User: Which surface does this minibinder cover on its target, a nucleotidyltransferase from Paracoccus?

Target: MQSQTPSQALQYGRNLIRELAVRHRTVNPRVFGSVLTGRDRADSDLDVLVEPLPETTLFDLGGLQDALEEALGVRVDVKTPMDLPPHIRAEVLRQALPV

Starting binder: DENLSPEEKVEKKIKKKARGIRILIFFFRNPAIRTINFVEEIKMLLEEIEEPEEGSEKTPEDLIEEIKEKFKEHAELLERFVKEAAELIAEILN

Modelled complex:
Amino acid sequence: MQSQTPSQALQYGRNLIRELAVRHRTVNPRVFGSVLTGRDRADSDLDVLVEPLPETTLFDLGGLQDALEEALGVRVDVKTPMDLPPHIRAEVLRQALPV
Amino acid sequence: DENLSPEEKVEKKIKKKARGIRILIFFFRNPAIRTINFVEEIKMLLEEIEEPEEGSEKTPEDLIEEIKEKFKEHAELLERFVKEAAELIAEILN
Repeated sequence: MQSQTPSQALQYGRNLIRELAVRHRTVNPRVFGSVLTGRDRADSDLDVLVEPLPETTLFDLGGLQDALEEALGVRVDVKTPMDLPPHIRAEVLRQALPV
Repeated sequence: DENLSPEEKVEKKIKKKARGIRILIFFFRNPAIRTINFVEEIKMLLEEIEEPEEGSEKTPEDLIEEIKEKFKEHAELLERFVKEAAELIAEILN
């Protein structure tokens, strides 16, 4: 398995993440999870939070996740706010940082 | 395409189908996540009906109405999922 961590992928891939988010009809790409706490490892997911537009489909979101994994070489988990568990949703939204 | 060997053509088809399957996995996983979250939201509202929060101005009737709206919204999400799933499966696996 390749050794690049999500933090390293993010460091060099910010513009690509923004570009792919737009291509897949999402806005406001943010990161959350282990990348924020510095506890990420090579087998960790890069947790990406996006805002869907009214026309955004699950095809868009699944396509975004797949495109990010291929382009960055790390596992990526794409979520929208409603995909977050309700009991932690507000805290995750507060802590998430823009790409 | 005309410059690809037979082996390269087969590999390209396999990669395209694998990508489609990964998207299908995401597609089926998402409504499951949304359903779990929906159930938790309903439980939180029901707990509020049984043990009202201090300073809340919501009546039990308000909370029941909110629950009804959440069930309606979730049923609509599942309906969209079913319609889209049939099309996606046919496109990727046929």

Reply: It covers a target helix bearing Leu58, Phe59, Gly62, Gly63 and Asp66, plus the stretch from Met82 to Arg89. The binder's first helix makes most of the contacts. All structures and binding outcomes here are computed, not measured.

User: Does Asn30Leu give the binder better affinity than the starting design has?

Reply: No, poorer predicted affinity. Asn30, in the first helix, touches target Leu58 and hydrogen-bonds to target Asp83. Leucine keeps only the nonpolar contact. The lost bond may matter in this setting, although binder Arg34 gains bonds to target Thr80 and Asp83.

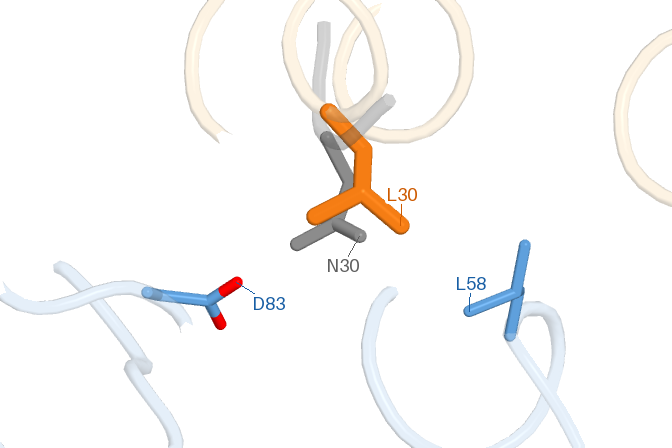
Asn30Leu near target Leu58 and Asp83, with the old side chain gray, the new one orange and target residues blue. Throughout, dashed lines are the polar contacts of just the one model drawn; a bond that most other predictions lack is treated as absent in the text.

User: Does a candidate with Phe27Pro and Glu41Leu bind less or more avidly?

Reply: Much less avidly, by prediction, with no reliable pose. Phe27 normally rests on target Leu58, while Glu41 meets target Pro86 and pairs with Arg89. Proline may distort the first helix, and leucine cannot form the salt bridge. Either could be responsible.

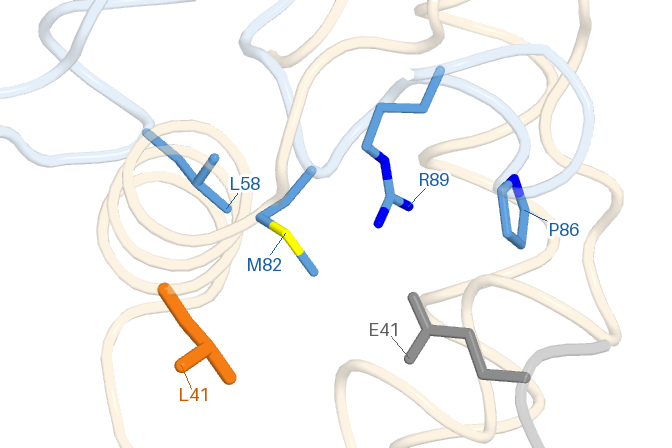
Glu41Leu laid onto the earlier pose, with target Leu58, Met82, Pro86 and Arg89.

User: True or false: Arg19Lys with Phe26Val makes a weaker binder.

Reply: True, it is predicted to be far weaker, and its placement is uncertain. Arg19 forms a salt bridge with target Asp66, and Phe26 lies across target Leu61, Gly62 and Gln65. Lysine keeps the charge with less reach, while valine may be too small to cover that patch.

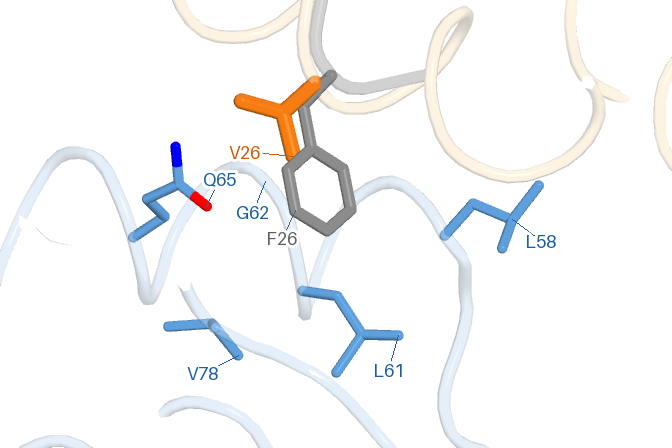
Phe26Val with target Leu58, Leu61, Gly62, Gln65 and Val78.

User: Rate Ile36Glu as positive, negative or null for affinity.

Reply: Positive in the prediction, so it becomes the running best. Neither side chain at this first-helix position touches the target steadily, which suggests an indirect effect. One turn along, binder Glu40 gains packing and hydrogen bonds with target His87, though that need not be the cause.

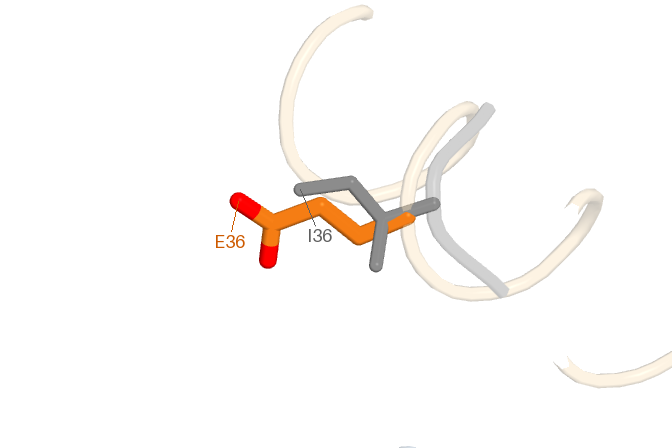
Ile36Glu, with no target residue close enough to draw.

User: So if I add Gly20Leu and Ile33Thr, does binding go down?

Reply: Yes, predicted binding drops. Leu20 reaches target Phe59, which glycine does not, and binder Phe81 and Glu84 pick up target Leu58. But Thr33 only grazes target Asp83, where isoleucine sits snugly. That loss may outweigh the gains, or the added bulk at position 20 may fit poorly.

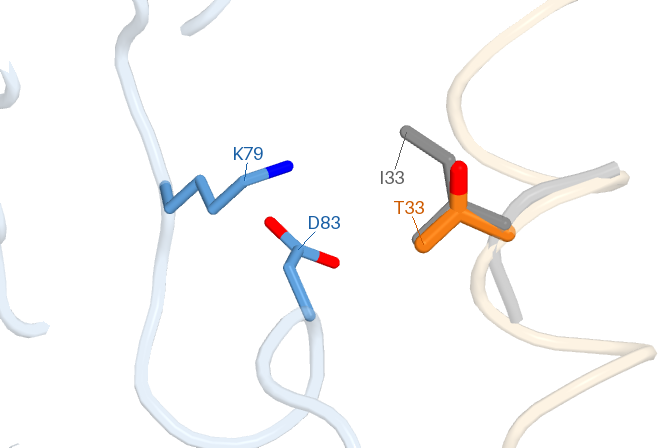
Ile33Thr beside target Lys79 and Asp83.

User: What would you expect from Arg19Leu with Arg22Ala?

Reply: Expect much weaker binding, with no dependable pose. Both arginines form salt bridges with target Asp66 in the running best. Neutral replacements leave that carboxylate without its partners, a plausible cause.

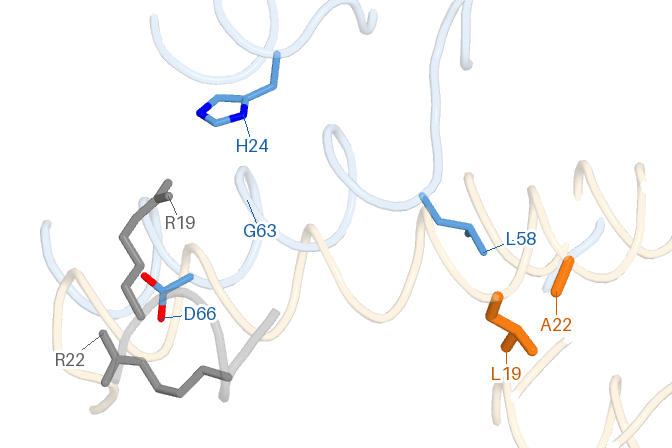
Arg19Leu and Arg22Ala laid onto the earlier pose, with target His24, Leu58, Gly63 and Asp66.

User: Do Phe26Asn and Ile33Tyr improve affinity over the running best?

Reply: No, predicted affinity is far poorer and the binder finds no convincing position. Small, polar asparagine replaces the ring over target Leu61, Gly62 and Gln65, while bulky tyrosine may crowd target Asp83. Their effects cannot be separated.

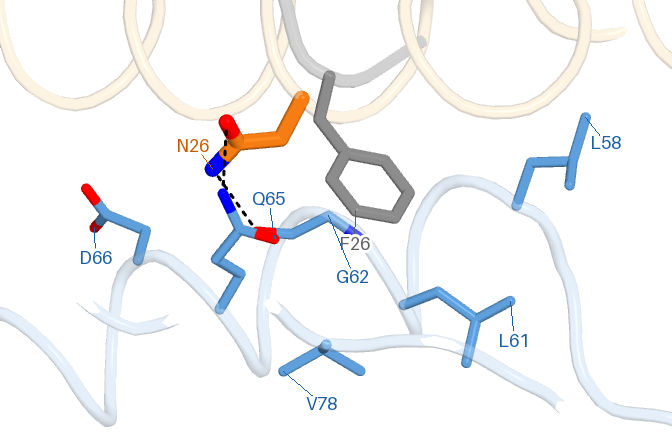
Phe26Asn with target Leu58, Leu61, Gly62, Gln65, Asp66 and Val78.

User: Does the Arg22Met, Glu41Ile candidate bind less or more avidly?

Reply: Far less avidly in the model, which settles on no clear pose. Arg22 pairs with target Asp66 and Glu41 with target Arg89. Nonpolar replacements probably remove anchors near both ends of the helix's contact face.

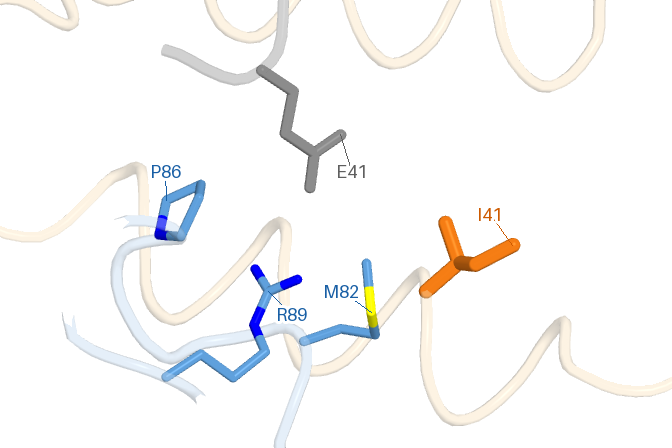
Glu41Ile laid onto the earlier pose, with target Met82, Pro86 and Arg89.

User: True or false: Phe27Met with Ala86Pro weakens the binder.

Reply: False, it is predicted to bind more strongly, and both mutations join the running best. Phe27 contacts target Leu58, whereas flexible Met27 reaches both Leu58 and Phe59, which may mean a closer hydrophobic fit. Binder position 86, in the second helix, has no steady target contact before or after, but an indirect contribution remains possible.

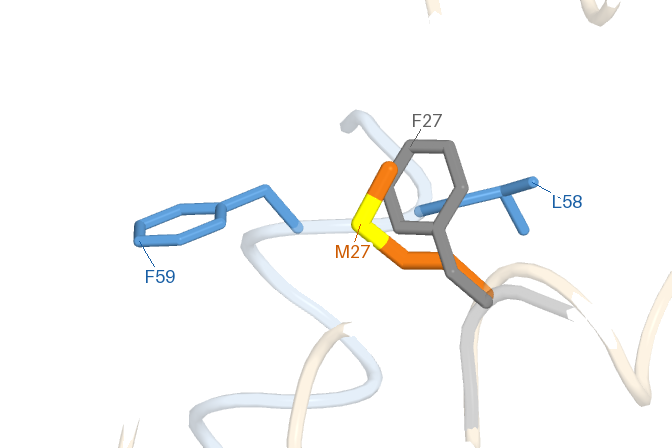
Phe27Met beside target Leu58 and Phe59.

User: Is Glu40His positive, negative or null?

Reply: Negative, the prediction says. Glu40 touches target Pro86 and His87 and hydrogen-bonds to the latter's side chain and backbone. Histidine keeps only Pro86, while binder Glu84 gains a bond to target Leu58. The ring may suit this loop poorly, but the lost contacts alone do not establish why.

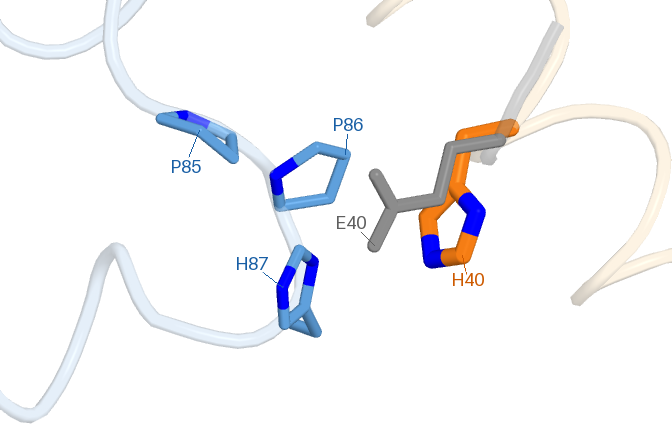
Glu40His with target Pro85, Pro86 and His87.

User: If I introduce Glu41Asn, Met44Gln and Ile92Gln, does binding go down?

Reply: Yes, it falls sharply in the prediction, leaving no trustworthy pose. Asparagine lacks Glu41's charge for target Arg89. The glutamines put polar groups where Met44 brushes target Pro86 and where Ile92, in the second helix, meets target Phe59. Any of these could contribute.

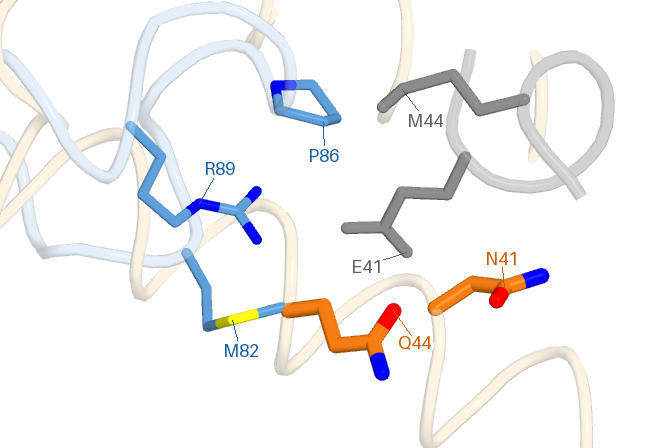
Glu41Asn and Met44Gln laid onto the earlier pose, with target Met82, Pro86 and Arg89.

User: What should I expect from Phe26Met with Glu40Gly?

Reply: Expect far weaker binding and an unresolved pose. Methionine is hydrophobic but offers no flat face to lay over target Gly62. Glycine removes the side chain that meets target Pro86 and His87, and may also loosen the helix.

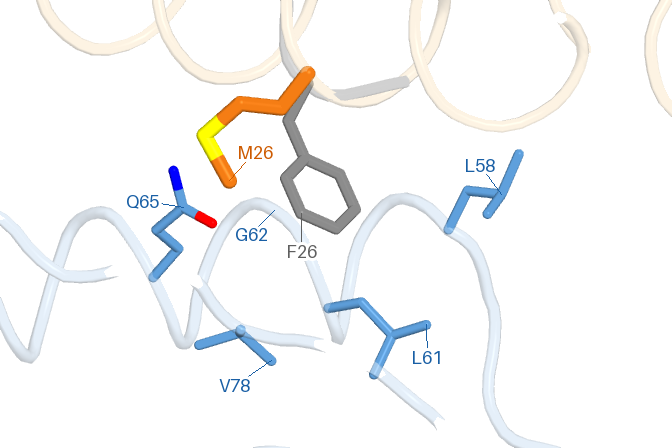
Phe26Met with target Leu58, Leu61, Gly62, Gln65 and Val78.

User: Does Glu40Ser give better affinity than the running best has?

Reply: No, about equal predicted affinity, and the running best keeps glutamate. Serine retains target Pro86 but loses His87, while binder Met44 settles against that proline. Since histidine loses the same contacts and fares worse, the His87 bonds look dispensable, and histidine's trouble may be its bulk.

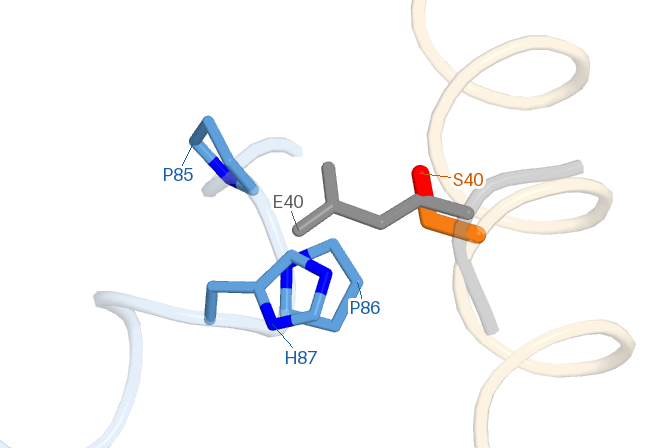
Glu40Ser with target Pro85, Pro86 and His87.

User: With Phe26His and Ile92Val, does it bind less or more avidly?

Reply: Less avidly, as modelled. His26 stays on target Leu61 and Gly62 and hydrogen-bonds to the glycine's backbone, but loses Gln65. The shorter Val92 still touches target Phe59. Unlike the other candidates altered at position 26, this one holds a pose, suggesting that a ring helps, although the partner mutations differ.

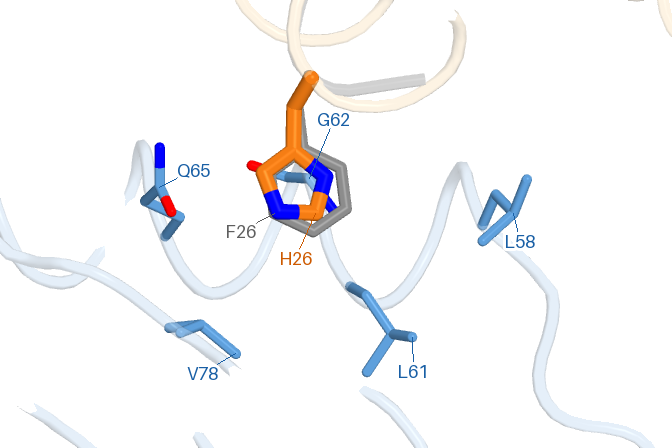
Phe26His with target Leu58, Leu61, Gly62, Gln65 and Val78.

User: True or false: Ile23Gln, Met27Asn and Glu40Asn together weaken binding.

Reply: True, predicted binding is much weaker, with no credible docking. Ile23 covers target Phe59, Gly62 and Gly63, and Met27 covers Leu58 and Phe59. Polar amides probably suit that greasy surface badly. Asn40 also replaces the glutamate facing target Pro86 and His87, with an unknown effect.

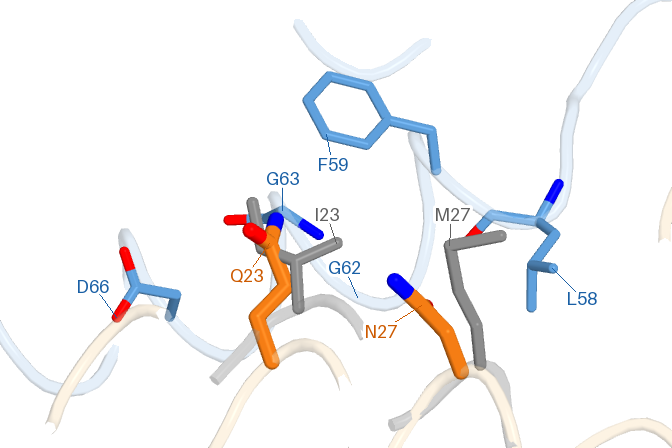
Ile23Gln and Met27Asn with target Leu58, Phe59, Gly62, Gly63 and Asp66.

User: Rate Arg22Lys with Arg29Lys for affinity.

Reply: Strongly negative by prediction, and the pose becomes unreliable. Arg22 pairs with target Asp66, while Arg29 sits near the like charge of target Lys79. Both charges are preserved, so arginine's reach or its forked hydrogen-bonding tip may matter, perhaps at Asp66.

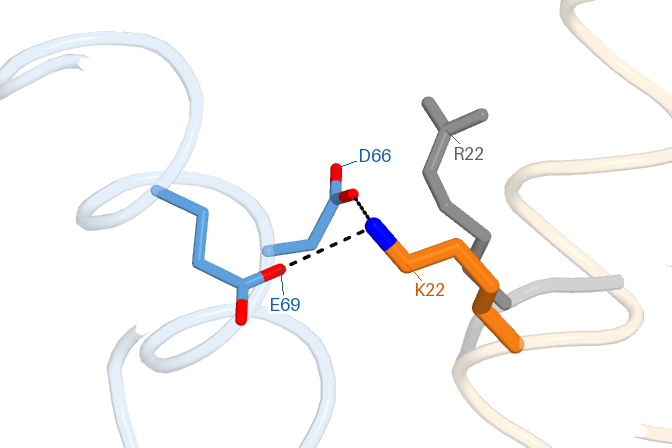
Arg22Lys near target Asp66 and Glu69.

User: So with Arg29Tyr and Asn37Ser, does binding go down?

Reply: Yes, modelled binding drops steeply. Tyr29 removes the like charge near target Lys79 but makes no steady contact. Asn37 hydrogen-bonds to the target backbone at Met82, Asp83 and Leu84, whereas the shorter serine keeps just the Leu84 bond and the contact with Pro86. That thinner network is the likelier cause.

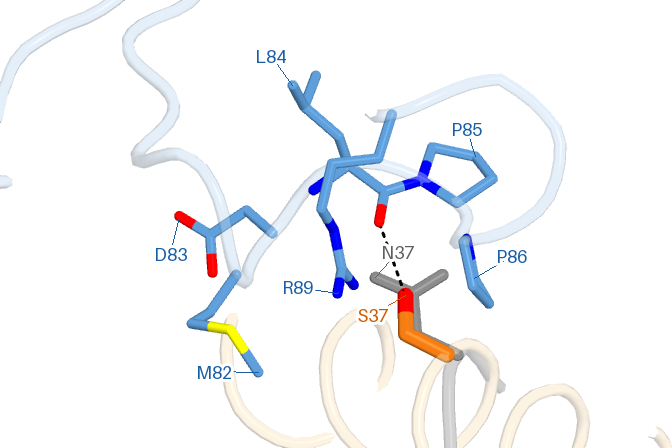
Asn37Ser with target Met82, Asp83, Leu84, Pro85, Pro86 and Arg89.

User: What would you expect from Arg80Gln with Val82Ser?

Reply: Expect stronger binding, and both mutations enter the running best. Neither original residue, in the binder's second helix, contacts the target steadily, and nor does Ser82. Gln80, however, hydrogen-bonds to target Thr56's backbone and leans on Leu58. Binder Glu84 also gains contact with target Leu58 and bonds to the backbone there and at Phe59. The pair may help this helix settle against the start of the target's helix.

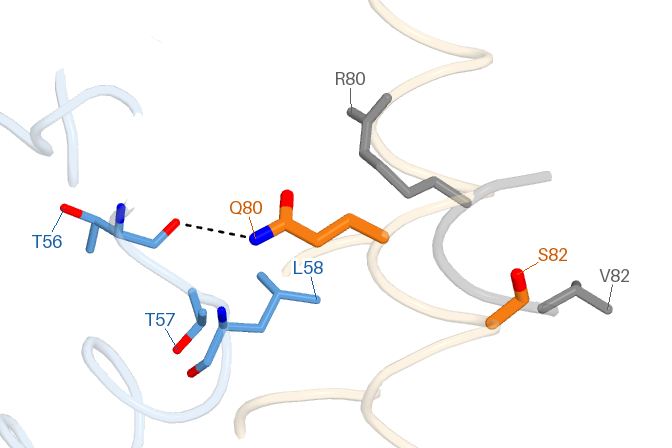
Arg80Gln and Val82Ser near target Thr56, Thr57 and Leu58.

User: Do Asn30Leu, Pro31Leu and Leu77Phe together give better affinity?

Reply: Yes, better predicted affinity, and all are kept. Phe77, in the second helix, presses against target Leu58, which leucine only skims. Leu31 loses proline's faint touch on that residue but may steady the first helix. Leu30 gives up the bond to target Asp83 and only grazes it and Leu58. Elsewhere, binder Arg34 gains a bond to target Thr80 but loses packing on Asp83, Glu40 loses a bond to target His87, and Lys70 nears the like charge of target Arg89. Asn30Leu alone is unfavorable in the starting design, so its companions or the changed background may account for the gain.

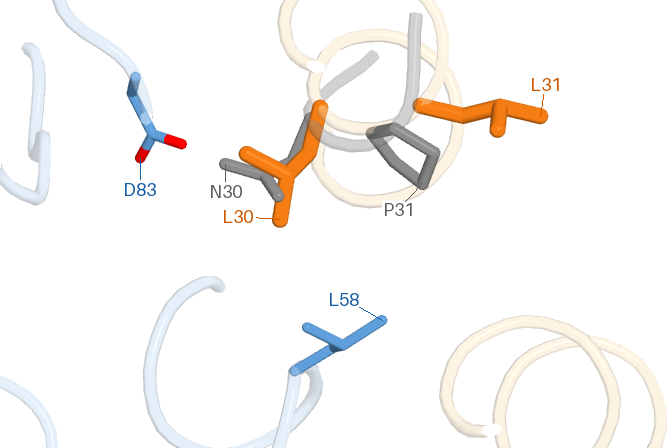
Asn30Leu and Pro31Leu near target Leu58 and Asp83.

User: Which design comes out best overall?

Reply: That last candidate, with a confidently modelled interface and far stronger predicted binding than the start. It carries Phe27Met, Asn30Leu, Pro31Leu, Ile36Glu, Leu77Phe, Arg80Gln, Val82Ser and Ala86Pro.

Final binder: DENLSPEEKVEKKIKKKARGIRILIFMFRLLAIRTENFVEEIKMLLEEIEEPEEGSEKTPEDLIEEIKEKFKEHAEFLEQFSKEAPELIAEILN

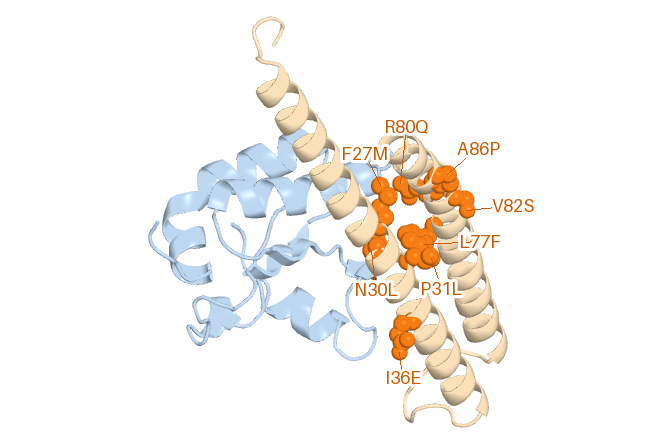
The final complex, with the target pale blue, the binder pale orange and side chains that differ from the start as orange spheres.

User: What does this target want from a binder?

Reply: The predictions favor nonpolar cover over target Leu58, Phe59 and the neighboring glycines. Binder Ile23, Phe26 and Met27 supply it from the first helix, and Phe77, Phe81 and Leu88 from the second, with Gln80 and Glu84 bonding to the target backbone alongside.

They also favor complementary charges: binder Arg22 for target Asp66, Arg34 for Asp83 and Glu41 for Arg89. Binder Asn37 offers an amide to the backbone of target Met82 through Leu84, and Ile33 fits against target Asp83. Binder position 40 accepts glutamate or serine, but histidine does worse.

The predictions argue against removing those salt bridges, even by swapping Arg22 for lysine, and against replacing Phe26, shortening Asn37, or putting polar residues or proline into the hydrophobic patch. Most of that evidence comes from combined mutations, so the role of each single position remains an inference.